# A nanobody against a Schistosoma haematobium protein-tyrosine-phosphatase

The starting design is a nanobody that sits against a protein-tyrosine-phosphatase from Schistosoma haematobium. Every structure and outcome here is computed, and none has been measured. Residues are numbered sequentially along each chain, without an antibody numbering scheme.

Target, possibly one domain of the protein: MDEIIPGLWLGPMPFAENISVLKRNGIMSILTLDILPLDCNVFKGFNMKFLYLRDEPSQDLLEILEDALSFIDESIKNNSNILVHCAMGVSRSASVVIAYLMRRNHLSYEEAYNIVSTKRSIL

Starting nanobody: QVQLQESGGGLVQAGGSLRLSCAASGTIFDVLMMGWYRQAPGKERELVASIFINGVTNYADSVKGRFTISRDNAKNTVYLQMNSLKPEDTAVYYCAVLKPDPDRPFDLVWYWGQGTQVTVSS

Folding the sequences together gives this model.
């Protein structure tokens, strides 16, 4: 997982062994963009949000975008670093992080994409 | 937090060349992007060229093949080599830097230079 801007992390699906790393980086919020949520018993104590999103070209990101961006903003307001993830952290979650940078910072797609790819080169 | 000093503008005939320089100082360790924007009278400010911390460059279509952005990391300076200049390139050229806000790191902040006039006569 990679820190795209201070406090905003992008990565693949976390497992139980990743919990210590998440906490060490101040991550207390997790946004899941996948077909299944994380196990709430494994990730107890995290502020979690699940948004259903298939990894396919026809999937309409706009349907879930407002909820995703609002959750990221709320995590920031509560001084919680956030992990935004999907399975691999290269498609669905990257698109949401790009959209967040575009909206919050008034960036073009190209500017936001290049910032993300600078920090996470496997896009 | 960041100060930008542009130089290299001036008057040049069409087909000529200019090289713009922008030296960045202050808190620059967390800069994400440096670049050049321009604004002609009565027009909106537009991107000319940008360079990201990983060396990726980006250009407006109107300047591709004529302009080259480069960076000297040791001097924290970005350059714009402008060749084959046209009258439509006449504008005030602004150096720009994008970095996290020191007080709100989730917010990215633009820092702008004062601008340098480029005038291309026909």
């Amino acid at each position: 997982m990679d820190e795209i801007i201070p406090g905003l992390w992008l990565g693949p699906m976390p497992f139980a062994e990743n919990i210590s790393v998440l906490k060490r980086n101040g991550i207390m919020s997790i946004l899941t963009l996948d077909i299944l949520p994380l196990d709430c018993n494994v990730f107890k104590g995290f502020n979690m949000k699940f948004l259903y999103l298939r990894d396919e070209p026809s999937q309409d990101l706009l349907e879930i975008l407002e909820d995703a961006l609002s959750f990221i903003d709320e995590s920031i307001k509560n001084n919680s670093n956030i992990l935004v993830h999907c399975a691999m952290g290269v498609s669905r979650s990257a698109s949401v992080v790009i959209a967040y940078l575009m909206r919050r910072n008034h960036l073009s797609y190209e500017e936001a994409y290049n910032i993300v790819s600078t920090k996470r080169s496997i896009l | 937090q960041v100060q930008l000093q542009e130089s290299g503008g001036g008057l040049v005939q069409a087909g000529g060349s200019l090289r713009l320089s922008c030296a960045a100082s202050g808190t620059i360790f967390d800069v994400l992007m440096m670049g050049w924007y321009r604004q002609a009278p009565g027009k909106e400010r537009e991107l000319v060229a940008s360079i990201f911390i990983n060396g990726v460059t980006n250009y407006a279509d109107s300047v591709k093949g004529r302009f080259t952005i480069s960076r000297d990391n040791a001097k924290n300076t970005v350059y714009l080599q402008m060749n084959s200049l046209k009258p439509e390139d006449t504008a005030v050229y602004y150096c720009a830097v994008l970095k996290p806000d020191p007080d709100r790191p989730f917010d990215l902040v633009w820092y702008w230079g004062q601008g340098t006039q480029v005038t291309v006569s026909s």

In CDR3, Phe106 rests against the target's Pro6, Gly7, Leu8 and Ile76, while Asp107 forms a salt bridge with the target's Arg104. CDR1 and CDR2 lie along a target helix that includes Glu111, Asn114, Ile115 and Thr118, and Tyr37 in the framework hydrogen-bonds to that glutamate.

## Round 1: F106V

With F106V in CDR3, the design is far less likely to bind, by the model. The phenylalanine covered the target's Pro6, Gly7, Leu8 and Ile76, and the variant has no reliable placement. In the loop as it stands, the shorter valine may leave too much of that nonpolar patch uncovered.

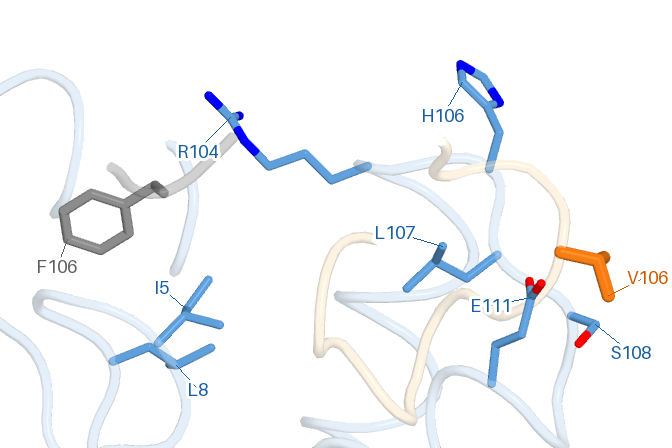
F106V laid onto the earlier pose near target Ile5, Leu8 and Arg104, with the old side chain gray, the new one orange and target residues blue. Here and below, any dashes link polar atoms that lie close in one sampled model; the description keeps to bonds found in a majority of the models.

## Round 2: V56R

V56R in CDR2 brings a large predicted loss. Val56 only grazed the target's Asn114, yet with a long, charged arginine here the model cannot settle on a complex. So slight a contact does not explain the result.

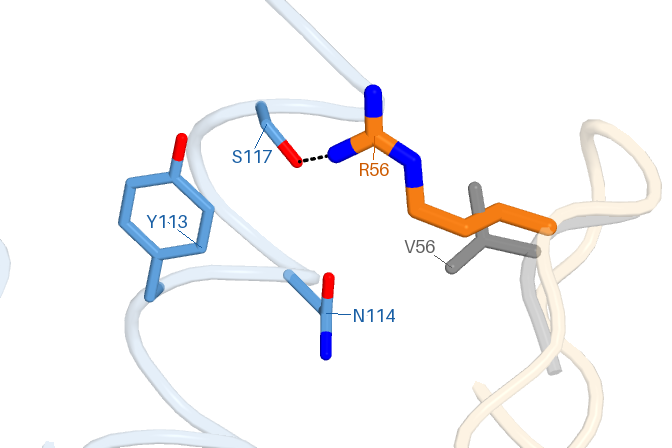
V56R beside target Tyr113, Asn114 and Ser117.

## Round 3: L98M/F106T/L108T

The CDR3 mutations L98M/F106T/L108T make binding much less likely in the model. The original residues lay against the target's Leu107, the patch around Pro6, and Asn105, respectively, and no dependable pose remains. The small, polar threonines remove hydrophobic surface, but the blame cannot be apportioned.

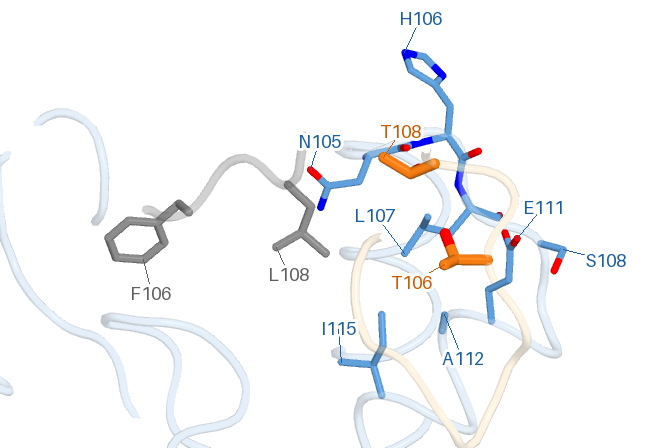
F106T and L108T laid onto the earlier pose near target Asn105, Leu107 and Ile115.

## Round 4: N54K/L98T/D107Y

A large predicted loss follows N54K/L98T/D107Y, spanning CDR2 and CDR3. Asn54 touched the target's Thr118, Leu98 met its Leu107, and Asp107 paired with its Arg104. The variant's placement is uncertain. Tyrosine cannot form the salt bridge, though any of the mutations could be responsible.

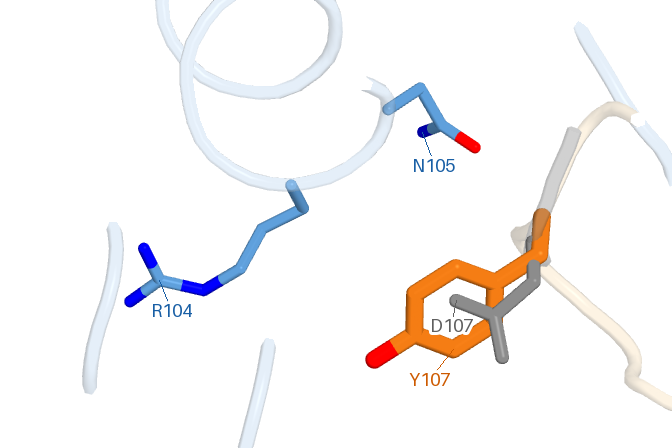
D107Y beside target Arg104 and Asn105.

## Round 5: F106M

F106M leaves the nanobody far less likely to bind, by the model, and without a credible pose. Methionine is hydrophobic but flexible, and may not reproduce the ring's fit against the target's Leu8 and Ile76.

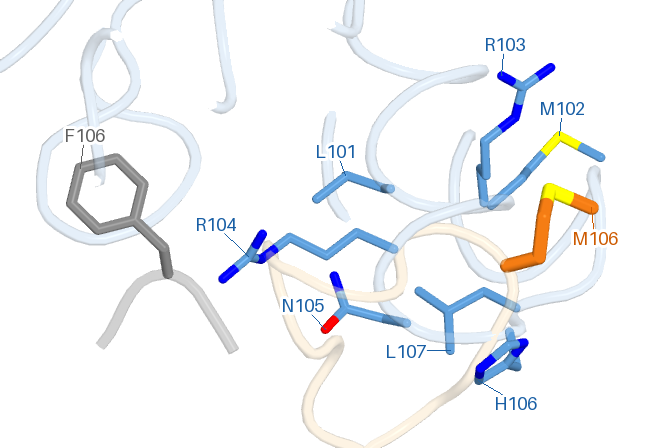
F106M laid onto the earlier pose near target Arg104, Asn105 and Leu107.

## Round 6: L98V

For L98V in CDR3, the predicted loss is large. Leucine reached the target's Leu107, whereas the valine variant finds no settled position. A shorter side chain that branches next to the backbone may fit this spot poorly.

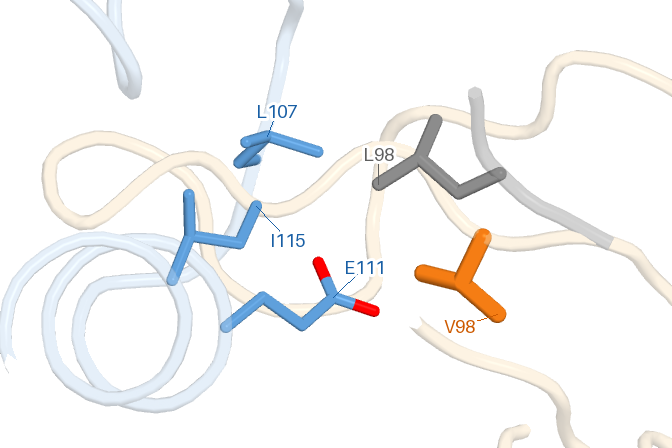
L98V laid onto the earlier pose near target Leu107, Glu111 and Ile115.

## Round 7: L98F

L98F also makes binding far less likely in the model. Enlarging the residue that faced the target's Leu107 leaves the pose as uncertain as shrinking it did, which suggests that leucine's shape matters. The starting nanobody remains the best design so far.

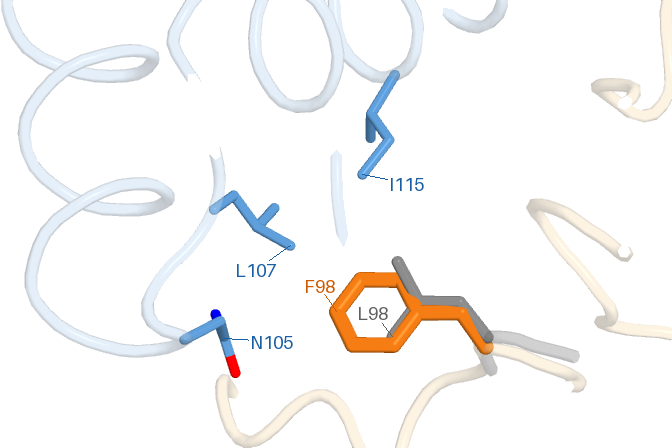
L98F beside target Asn105, Leu107 and Ile115.

## Round 8: L32F

L32F in CDR1 leaves predicted binding about the same. The ring keeps leucine's contact with the target's Ile115 and also reaches Ile5 and Lys119. There seems to be room here, but the wider contact brings no advantage, and Leu32 stays.

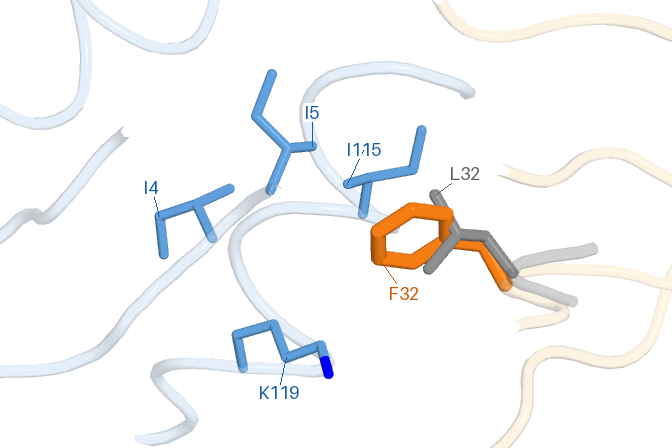
L32F beside target Ile5, Ile115 and Lys119.

## Round 9: W110R

With W110R in CDR3, the nanobody is more likely to bind, by the model. Tryptophan lay against the target's Leu107 and Glu111, and arginine instead forms a salt bridge with Glu111. A positive charge plausibly suits this acidic neighbor better than a ring does.

Elsewhere, the binder's Pro105 leaves the target's Pro6, while Phe106 reaches Ile72 and gains backbone hydrogen bonds to Pro6 and Asn105. W110R is carried forward.

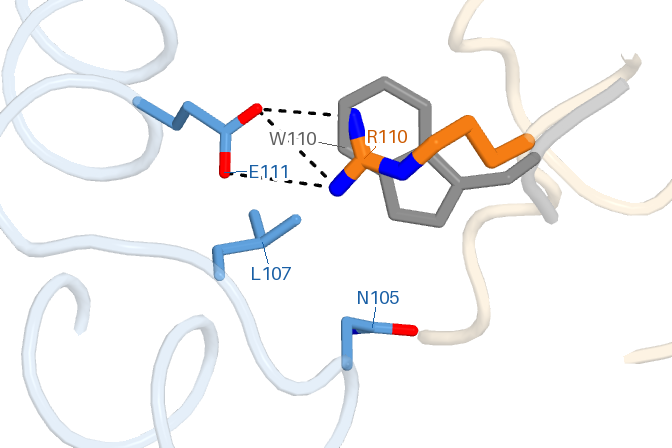
W110R beside target Asn105, Leu107 and Glu111.

## Round 10: V109I

V109I in CDR3 yields a predicted gain. Neither valine nor isoleucine touches the target steadily, so the effect is probably indirect, perhaps through the loop's shape.

The binder's Pro105 now meets the target's Ile76 and makes a backbone hydrogen bond to its Arg104, and Asn58 hydrogen-bonds to its Asn114. A close approach between the two chains' positively charged Arg104 residues disappears. Although Ile53 slips from the target's Thr118 and Phe106 loses its bond to Pro6, V109I joins the best design so far.

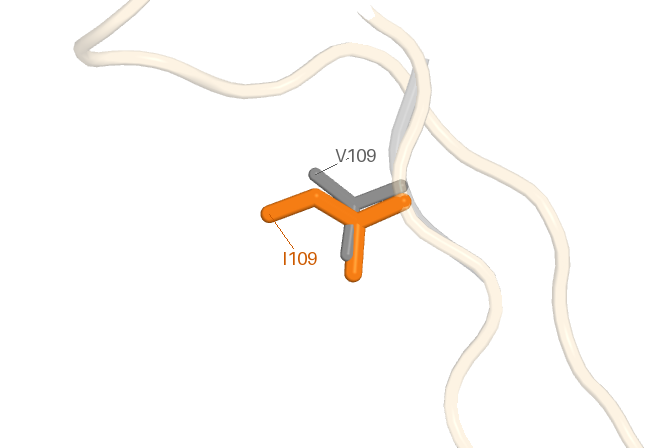
V109I, with no target residue close enough to be drawn.

## Round 11: F52Y/F106S/L108F

F52Y/F106S/L108F, in CDR2 and CDR3, gives a predicted loss. Tyr52 shifts from the target's Glu111 to a hydrogen bond with Glu110, and Phe108 adds packing against its Ile5, Leu107 and Ile115. Ser106 hydrogen-bonds to the target's Pro6 backbone but gives up the pocket that Phe106 now fills, lined by residues including Ile5, Leu8, Ile76 and Tyr100. The emptied pocket may outweigh the additions, though no mutation is isolated, and the set is dropped.

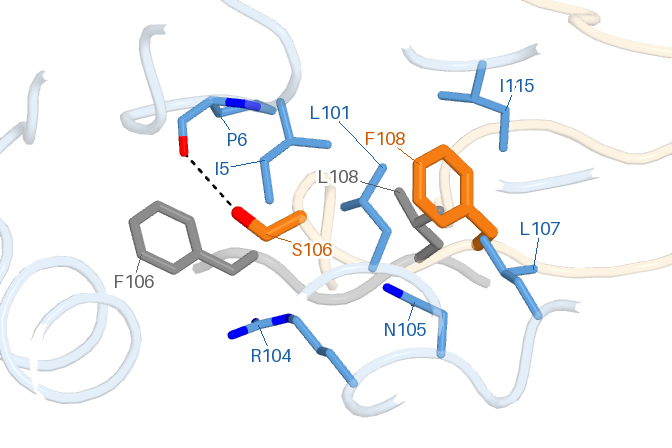
F106S and L108F beside target Ile5, Pro6, Asn105, Leu107 and Ile115.

## Round 12: F106V

Made on the best design so far, F106V produces a large predicted loss. Valine keeps the backbone hydrogen bond to the target's Asn105 and packs against Ile5 and Ile76, but loses Gly7, Leu8, Ile72, Ile82 and Tyr100. The binder's Pro105 also leaves Ile76, and the two Arg104 residues approach again. With these neighbors, valine appears to underfill the pocket.

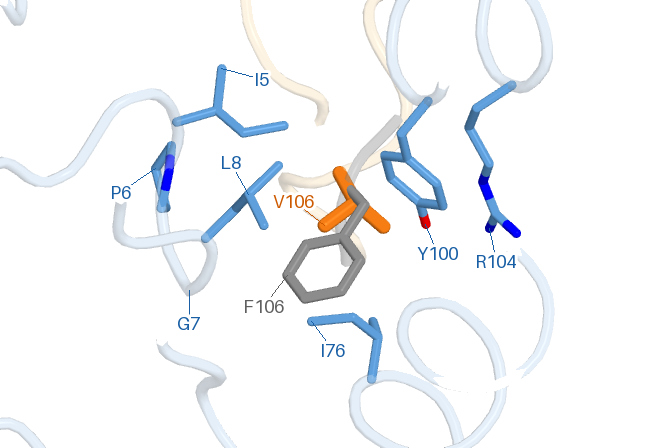
F106V beside target Ile5, Leu8, Ile76 and Tyr100.

## Round 13: I53S/F106L/L108K

The model finds binding far less likely with I53S/F106L/L108K, in CDR2 and CDR3. Ile53 only brushed the target's Thr118, but Phe106 filled the pocket and Leu108 lay against Asn105. No trustworthy pose emerges. Losing the ring or putting a charge beside nonpolar surface could each be costly, and the mutations are not kept.

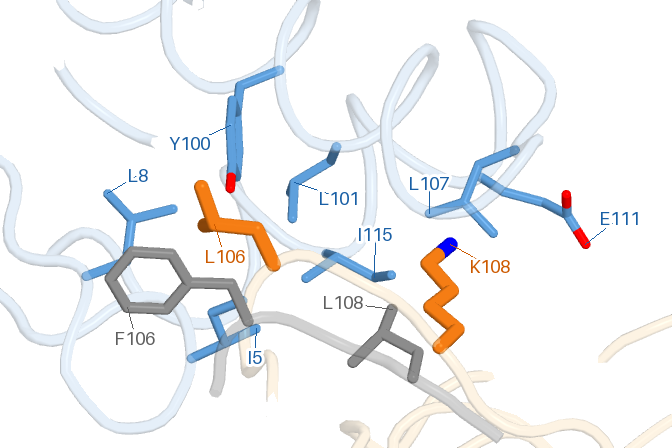
F106L and L108K laid onto the earlier pose near target Ile5, Leu8, Tyr100 and Leu107.

## Round 14: L98F

L98F, now alongside Ile109 and Arg110, is again a large predicted loss. The leucine met the target's Leu107, and the variant cannot be placed reliably. The ring may crowd the base of CDR3 in either background, so Leu98 stays.

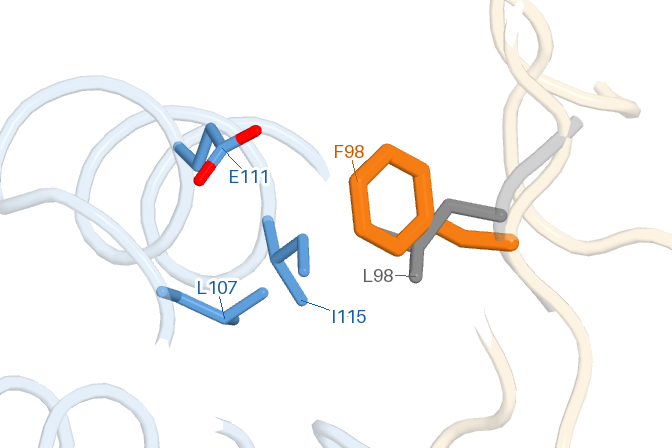
L98F beside target Leu107, Glu111 and Ile115.

## Round 15: V56R/P105L/F106V

V56R/P105L/F106V, in CDR2 and CDR3, makes the design more likely to bind, by the model. Where Val56 grazed the target's Asn114, Arg56 hydrogen-bonds to Ser117. Leu105 covers the target's Pro6 as well as Ile76. Val106 lacks the ring's reach to Leu8, but packs against the target's Ile5, Ile76, Tyr100 and Arg104, with backbone hydrogen bonds to Pro6 and Asn105. The binder's Leu108 also reaches Ile5, although the two Arg104 residues are close once more.

V56R and F106V were each large predicted losses alone. Replacing the rigid proline may let the loop reseat and share the pocket among several side chains, but P105L is never tested by itself, so the credit belongs to the combination. All three are carried forward.

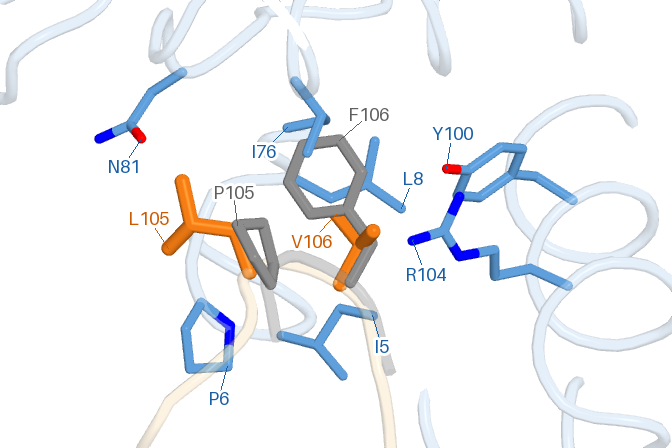
P105L and F106V beside target Ile5, Pro6, Ile76, Tyr100 and Arg104.

## Round 16: M33A

M33A in CDR1 makes no appreciable difference to predicted binding. Methionine only skimmed the target's Glu111 and alanine makes no lasting contact, consistent with a marginal role. Met33 is retained.

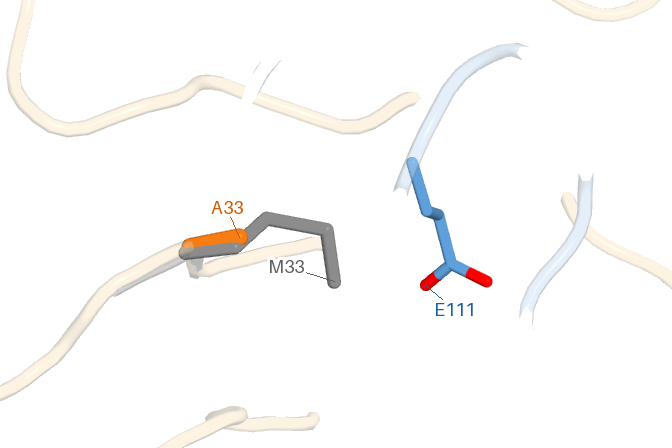
M33A beside target Glu111.

## The final design

The best design overall comes from round 15 and carries V56R/P105L/F106V/V109I/W110R. By the model, it is far more likely to bind than the start, and its interface is confidently predicted.

Final nanobody: QVQLQESGGGLVQAGGSLRLSCAASGTIFDVLMMGWYRQAPGKERELVASIFINGRTNYADSVKGRFTISRDNAKNTVYLQMNSLKPEDTAVYYCAVLKPDPDRLVDLIRYWGQGTQVTVSS

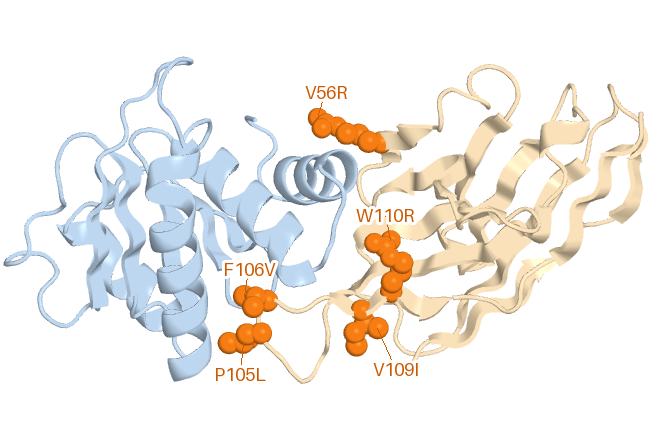
The final complex, with the target pale blue, the binder pale orange and side chains that differ from the start as orange spheres.

## What this target wants from a binder

The predictions favor hydrophobic cover for the pocket around the target's Ile5, Ile76 and Tyr100, supplied by Phe106 or, in the final combination, by Leu105, Val106 and Leu108. Backbone hydrogen bonds to the target's Pro6 and Asn105 accompany this packing. They also favor arginine at binder position 110, opposite the target's Glu111, and isoleucine at 109, which seems to act indirectly.

The final design keeps Asp107 opposite the target's Arg104. Along the target helix from Glu111 to Thr118, it uses Leu32, Phe52 and Ile53 for packing and Tyr37, Asn54 and Arg56 for hydrogen bonds.

The predictions argue against shrinking the binder's Phe106 or adding Arg56 in isolation. They also argue against replacing Leu98, even though it is not among the final design's contacts.